# Antibody substitutions against a coilin N-terminal domain

The binder covers a patch of strands, loops and helix where arginines and aspartates lie among hydrophobic side chains. This surface belongs to a coilin N-terminal domain-containing protein from Percomorphaceae.

Target sequence: MAALRDSLIRLRLLFDYPPPAVAGCRMCWLLVDLNACRVVADLEGLIRDKFEFSRGSILSLFVEDCYLPHTESILVVRDNDSVRCARILTQPRLELLLI

Starting antibody Fv: VH: QVQLQESGPGLVKPSETLSLTCTVSGFPVIFKPLHWVRQAPGKGLEWLGVIYDEEHSDYNTPFTSRLTISVDTSKNQFSLKLSSVTAADTAVYYCARNNFLSFDHWGQGTLVTVSS VL: EIVLTQSPDFQSVTPKEKVTITCRASQSVGSLLHWYQQKPDQSPKLLIKHASELVSGIPSRFSGSGSGTDFTLTINSLEAEDAATYYCQQSSSSLYTFGQGTKLEIK

This is the structural model for those sequences.
Amino acid sequence: MAALRDSLIRLRLLFDYPPPAVAGCRMCWLLVDLNACRVVADLEGLIRDKFEFSRGSILSLFVEDCYLPHTESILVVRDNDSVRCARILTQPRLELLLI
Amino acid sequence: QVQLQESGPGLVKPSETLSLTCTVSGFPVIFKPLHWVRQAPGKGLEWLGVIYDEEHSDYNTPFTSRLTISVDTSKNQFSLKLSSVTAADTAVYYCARNNFLSFDHWGQGTLVTVSS
Amino acid sequence: EIVLTQSPDFQSVTPKEKVTITCRASQSVGSLLHWYQQKPDQSPKLLIKHASELVSGIPSRFSGSGSGTDFTLTINSLEAEDAATYYCQQSSSSLYTFGQGTKLEIK
């Protein structure tokens, strides 16, 4: 029990676009096991599955207005971070975020 | 320096289409959801709708048949078209930015009067 | 549609006094309830987001509380500049709504 808690963080998710699974649920806490997620894309997959977004949906994640690249280490998110979940961003617009 | 500014004609004839543009600076238009809100003279705030990107928007129920919100990413603008207007559509129209599900920036508003 | 009902509609208040405005939602909005201030001929200004989070730059005399259906905006020591209309707004539904507004005037 204590060892599992050492790897768990909680994130406050805020959805720009309503998730399919829970009508009207735009903000919620998510418990994330850092041993089960290695990169941001793993977190996106977890959110996609838990909130029943379609398998091909692209989620773009932001913390404090900073875009989280899909391949970035999951360690970029911290316990109690607020994560904004946006829909699809095209590649040229993602390049604007990386300036 | 996030800034939103509404523009368009201040007078529209009944049955015609009200058309407004919001010019956005400080961030790209599809990076955050963008909304239209209006306020009839002496009345409260009324939410009209939101645009997320070129393909996705939501409209308040009374406006689903008359309202179109669109975005022009090349000009960093989004716009409102409200068809078949009546005197009841006379209001100050605001554009507003959604950030983490609240409206953190608003335009200064533009009055549109519907009159013959 | 989620209806937000504010109370009171109007209040005449004395400077330095504590003011409480309520907002009641017709169904739960969780913490997705926000407060705006609007002075005459001005755009609304965000004061409190997510029920209780004070926005940067807003004086600390403003505070928000509540969750679910019952919410309160408090001004702990009213200043003359706080005379305005106050609106609550929910973003829990995909169809956003505002309360009808509460107008505060200075005695």

Binder residues are marked VH or VL, and numbering runs sequentially along each chain. Nothing here is measured: all structures and binding effects are computed predictions. Each trial modifies the reference, the best design so far, and is compared with it.

## VH Glu54 to Gly and VL Ser92 to Asp

VH Glu54 in CDR-H2 has no lasting target contact, and VL Ser92 in CDR-L3 grazes target Gly24 and Arg26. What happens with Gly and Asp, respectively?

The pair ranks better and becomes the reference. Both positions keep their contact patterns, while VL Ser93 loses a backbone hydrogen bond to target Arg26. Aspartate may attract that arginine, but neither substitution can be credited alone.

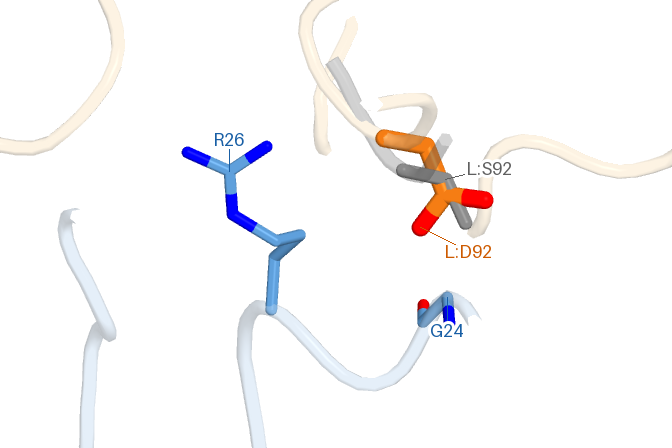
VL Ser92 to Asp, with the old side chain gray, the new one orange, and target Gly24 and Arg26 blue. Only one of the repeated predictions is pictured each time, with dashes for its possible hydrogen bonds; the text follows the consensus of the predictions, so the two can differ.

## VH Phe100 to Trp and VL His50 to Tyr

VH Phe100 in CDR-H3 rests against target Leu14, Ser82 and Arg84, while VL His50 in CDR-L2 brushes target Arg12 and Leu14. How do the larger Trp and Tyr fare?

They rank far worse, and the complex cannot be modelled reliably. Crowding against the target's strands is one possible cause.

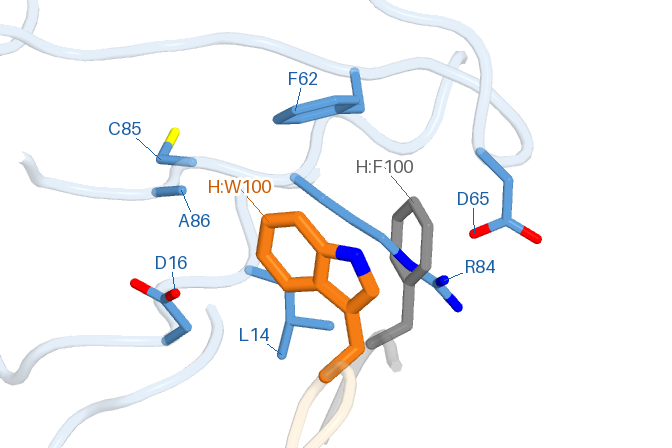
VH Phe100 to Trp near target Leu14, Phe62, Asp65 and Arg84.

## VH Tyr52 to Lys and VH Asn99 to Phe

VH Tyr52 in CDR-H2 lies against target Asp16 and Tyr17, and VH Asn99 in CDR-H3 hydrogen-bonds to target Asp65. What if they become Lys and Phe?

This variant comes out far behind in the prediction, with no dependable placement on the target. Losing the tyrosine ring could be responsible, as could putting a nonpolar ring beside a carboxylate.

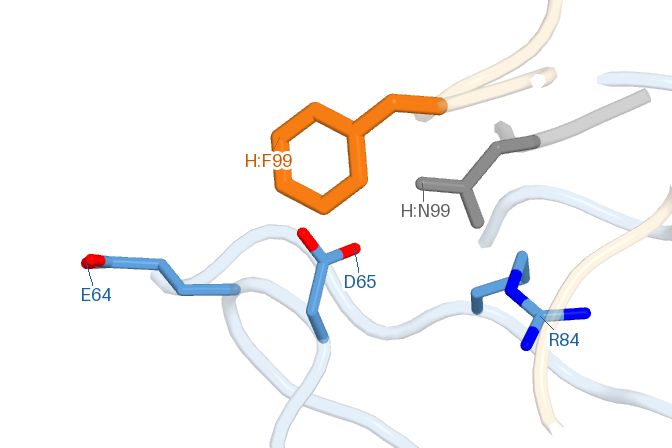
VH Asn99 to Phe near target Glu64, Asp65 and Arg84.

## VH Tyr52 to Leu and VH Leu101 to Arg

Leu replaces VH Tyr52 beside target Asp16 and Tyr17. Arg replaces VH Leu101 in CDR-H3, which touches target Leu14 and Arg26. Where does this pair rank?

It ranks far worse, and its binding geometry is uncertain. The new arginine may repel target Arg26, and leucine may be a poor substitute for a flat ring.

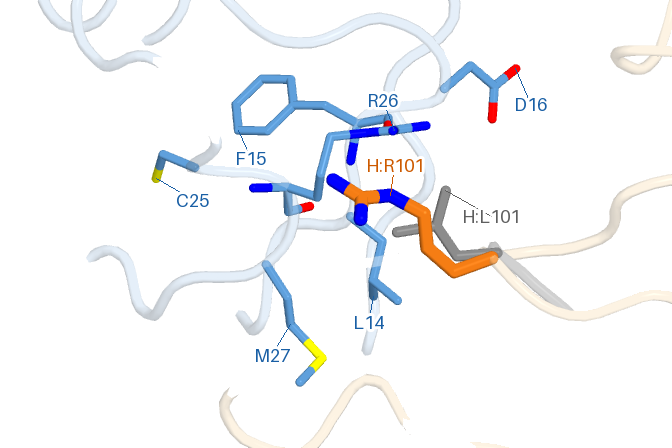
VH Leu101 to Arg, overlaid on the reference's pose, near target Leu14 and Arg26.

## VH Phe31 to Val and VL Asp92 to Lys

VH Phe31 in CDR-H1 touches target Pro92 and Leu97, and its backbone hydrogen-bonds to target Arg84. VL Asp92 skims target Gly24 and Arg26. What follows from a smaller Val and an oppositely charged Lys?

The ranking is about level, so the reference stays. VH Val31 loses the packing but keeps the backbone bond, and VL Lys92 remains a marginal contact. Unless their effects cancel, neither the ring nor the negative charge seems essential.

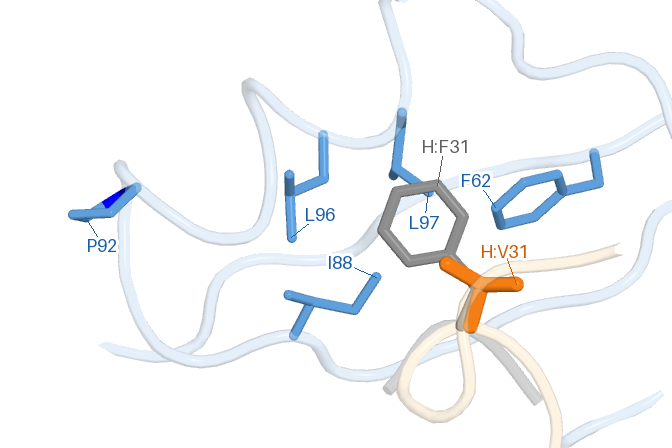
VH Phe31 to Val near target Phe62, Pro92 and Leu97.

## VH Pro28 to Phe and VH Leu101 to Gly

VH Pro28 in CDR-H1 has no persistent target contact, whereas VH Leu101 meets target Leu14 and Arg26. What do Phe and Gly do here?

The design falls far behind in the prediction and yields no trustworthy complex. Glycine removes a packing side chain, and either substitution could loosen its loop.

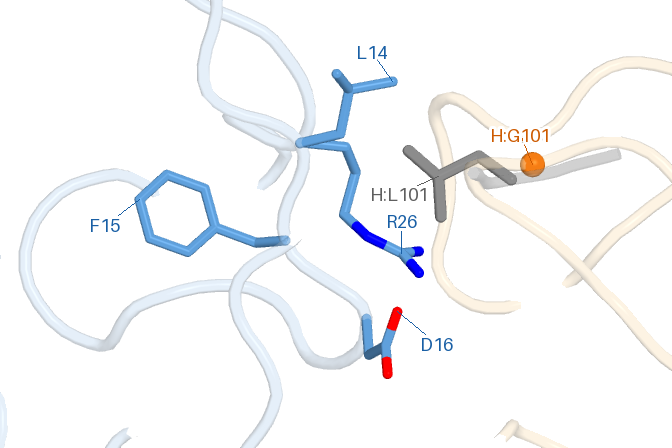
VH Leu101 to Gly, overlaid on the reference's pose, near target Leu14 and Arg26.

## VH Leu101 to Gln

What if the only change is polar Gln in place of VH Leu101, against target Leu14 and Arg26?

Glutamine ranks worse. It forms hydrogen bonds to the backbone of target Phe15 and Arg26, but these apparently do not repay the lost hydrophobic packing and the cost of taking an amide out of water.

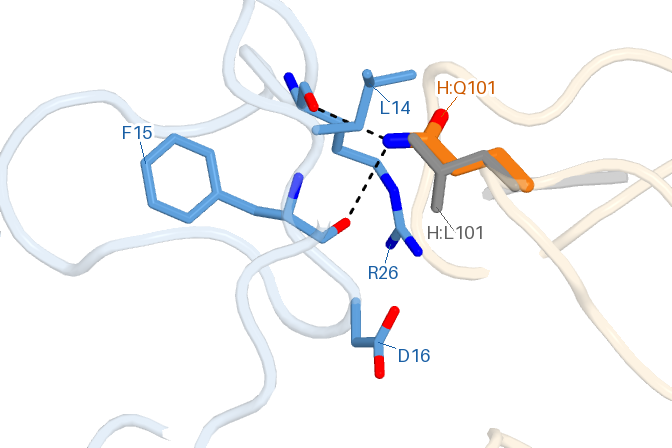
VH Leu101 to Gln near target Leu14, Phe15 and Arg26.

## VH Asn99 to Ser

VH Asn99 hydrogen-bonds to target Asp65. How does the shorter Ser compare?

It comes out behind in the prediction. Serine keeps the bond, and VH Pro28 gains contact with target Leu97, so the contacts do not explain the decline.

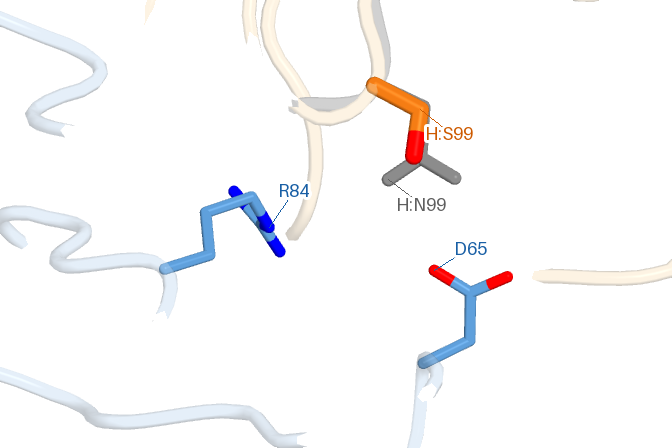
VH Asn99 to Ser near target Asp65 and Arg84.

## VH Phe100 to Gln and VL Asp92 to Gln

VH Phe100 covers target Leu14, Ser82 and Arg84, while VL Asp92 just reaches target Gly24 and Arg26. What happens when both become Gln?

The pair comes out ahead in the prediction and is carried forward. VH Gln100 retains only the target Leu14 contact, and VL Gln92 hydrogen-bonds to the backbone of target Gly24. Elsewhere, VH Pro28 meets target Leu97, VH Phe31 meets target Asp65, and VL Ser91 gains a backbone hydrogen bond to target Arg26. The interface may settle more favorably, though each glutamine's share is unknown.

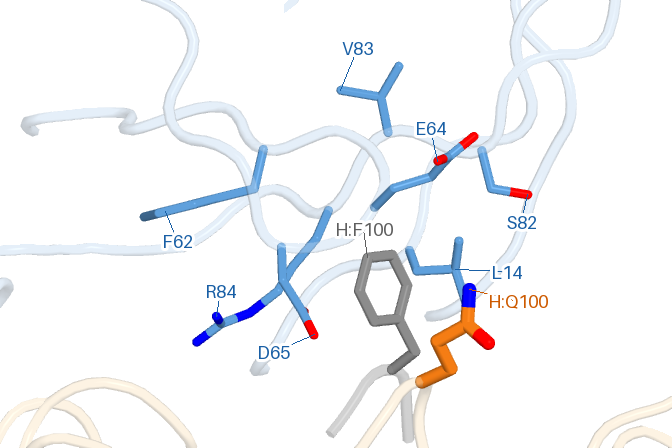
VH Phe100 to Gln near target Leu14, Ser82 and Arg84.

## VH Pro33 to Arg and VH Asn99 to Arg

VH Pro33 in CDR-H1 sits against target Asp16, and VH Asn99 now only grazes target Asp65. How does an Arg beside each aspartate fare?

The result ranks far worse, with no reliable binding arrangement. Although the charges are complementary, the long side chains may not fit, or may be repelled by target Arg84.

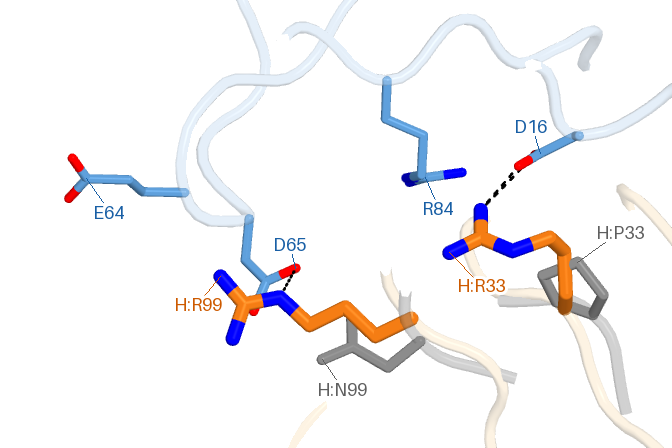
VH Pro33 to Arg and VH Asn99 to Arg near target Asp16, Asp65 and Arg84.

## VH Pro28 to Val and VL His50 to Tyr

In this reference, VH Pro28 contacts target Leu97 and VL His50 contacts target Met27. What comes of Val and Tyr?

Together they rank worse. VL Tyr50 spreads across target Arg12, Leu14 and Met27, but VH Val28 hardly reaches target Leu97, and VH Phe31 leaves target Asp65. The CDR-H1 losses may outweigh the added contact, or tyrosine itself may fit poorly.

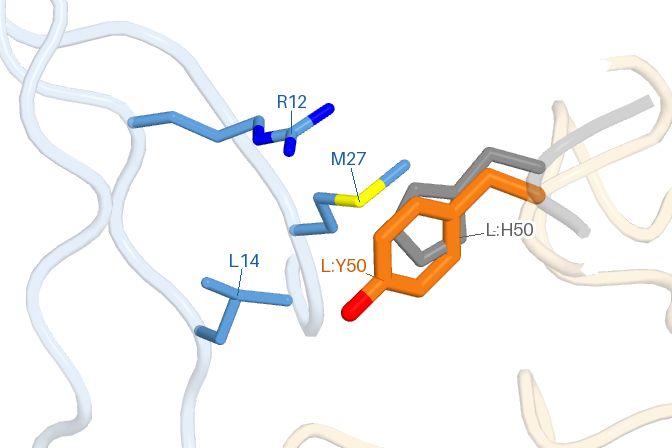
VL His50 to Tyr near target Arg12, Leu14 and Met27.

## VH Lys32 to Asp and VL His50 to Asn

VH Lys32 in CDR-H1 forms a salt bridge with target Asp65, and VL His50 leans on target Met27. What if Asp and Asn take their places?

The prediction puts this variant far behind and cannot place it with confidence. Repulsion between the aspartates is plausible, and losing the histidine ring may contribute.

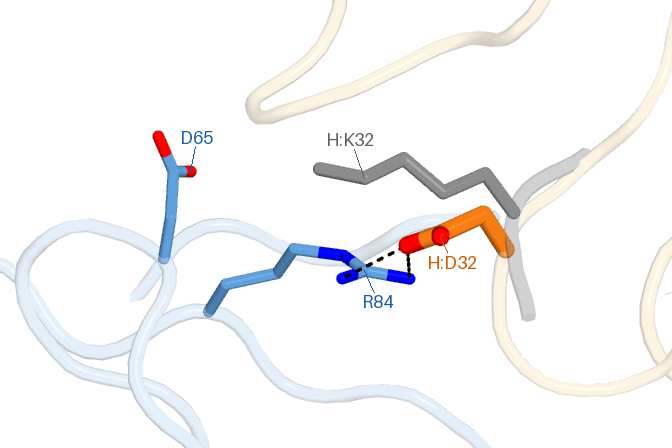
VH Lys32 to Asp near target Asp65 and Arg84.

## VH Leu101 to Asp

VH Leu101 lies against both Leu14 and the positively charged Arg26 of the target. How does a negatively charged Asp do?

Aspartate ranks far worse, leaving the complex poorly defined. As with glutamine, the likely lesson is that this site prefers nonpolar packing, which even an arginine's hydrocarbon stem can offer.

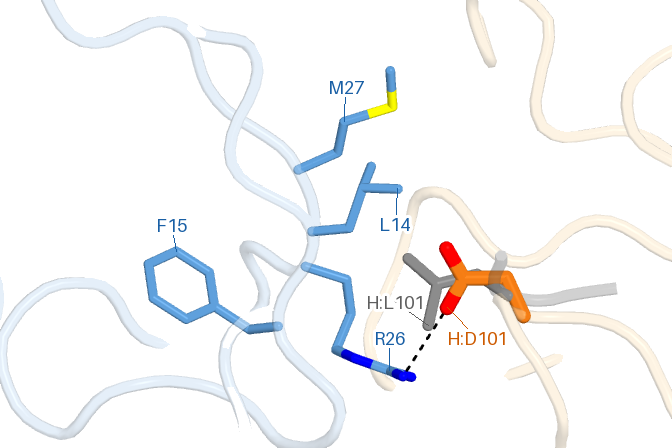
VH Leu101 to Asp near target Leu14, Arg26 and Met27.

## VH Lys32 to His

What happens when VH Lys32, the salt-bridge partner of target Asp65, becomes a mostly neutral His?

Histidine ranks better and joins the reference. It rests against target Arg84, while target Asp65 gains a salt bridge with VH Arg97 and a hydrogen bond with VH Asn99. On the other hand, VH Asp104 brings a like charge near target Asp65, VH Phe31 loses contact with that residue, and VH Leu101 leaves target Leu14. A neutral ring may suit the space beside target Arg84 better than either charge, provided the aspartate finds other partners.

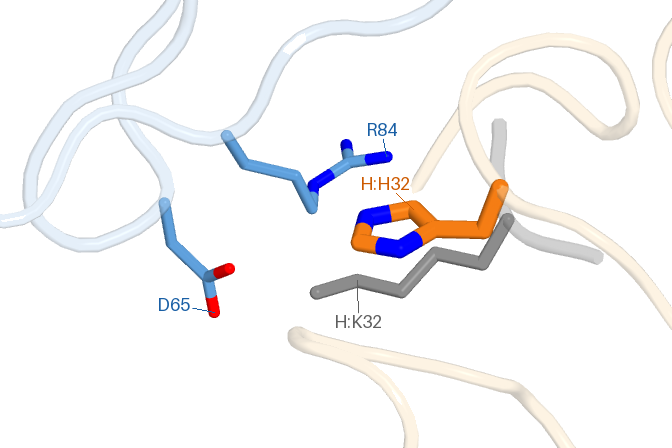
VH Lys32 to His near target Asp65 and Arg84.

## VL Leu32 to Pro and VL Ser94 to Ile

VL Leu32 in CDR-L1 touches target Arg26 and Met27, and VL Ser94 in CDR-L3 brushes target Arg26. Where do Pro and Ile leave the design?

It ranks about the same, and the reference is kept. VL Pro32 preserves the contacts, VL Ile94 reaches target Tyr17 and Pro18, and VH Leu101 and VL Ser31 meet target Met27. Why the extra contact brings no gain is unclear.

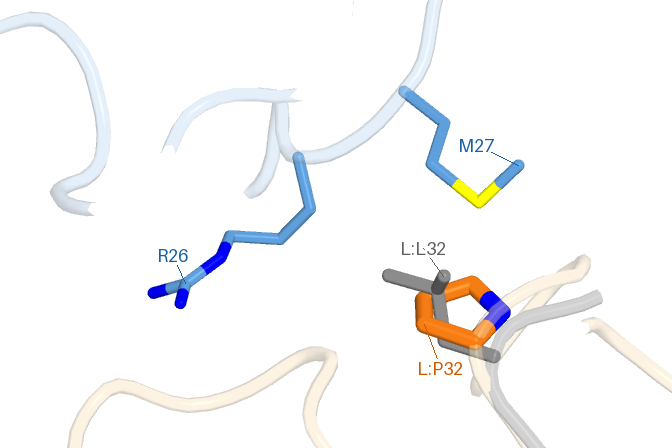
VL Leu32 to Pro near target Arg26 and Met27.

## The resulting design and its interface

The best design overall carries VH Lys32 to His, VH Glu54 to Gly, VH Phe100 to Gln and VL Ser92 to Gln. It ranks far better than the start, with a confidently predicted interface.

Final sequence: VH: QVQLQESGPGLVKPSETLSLTCTVSGFPVIFHPLHWVRQAPGKGLEWLGVIYDGEHSDYNTPFTSRLTISVDTSKNQFSLKLSSVTAADTAVYYCARNNQLSFDHWGQGTLVTVSS VL: EIVLTQSPDFQSVTPKEKVTITCRASQSVGSLLHWYQQKPDQSPKLLIKHASELVSGIPSRFSGSGSGTDFTLTINSLEAEDAATYYCQQSQSSLYTFGQGTKLEIK

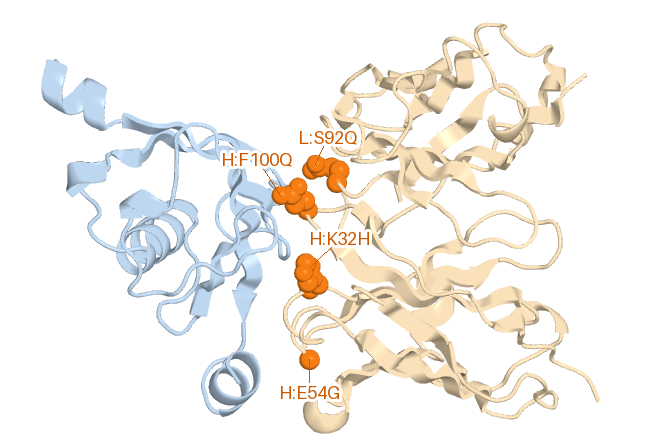
The whole final complex, with the target pale blue, the binder pale orange and side chains that differ from the start as orange spheres.

The predictions favor hydrophobic leucine at VH 101 against target Arg26, histidine at VH 32 against target Arg84, and asparagine over serine at VH 99, which joins VH Arg97 in engaging target Asp65. Single substitutions support these choices at VH 101, 32 and 99, whereas the glutamines at VH 100 and VL 92 are favored only as a pair.

Around them, the modelled interface uses the rings of VH Pro33 and VH Tyr52 on target Asp16, VL Leu32 and VL His50 on target Met27, and acidic VL Glu53 opposite target Arg12. Backbone hydrogen bonds link VH Phe31 to target Arg84 and CDR-L3 to target Arg26.

The predictions disfavor polar or charged replacements at VH 101. Less certainly, because they come only from paired substitutions, the results also argue against an acid at VH 32, bulky residues at VH 33 or 99, tryptophan at VH 100, glycine at VH 101, and replacing VH Tyr52 or VL His50.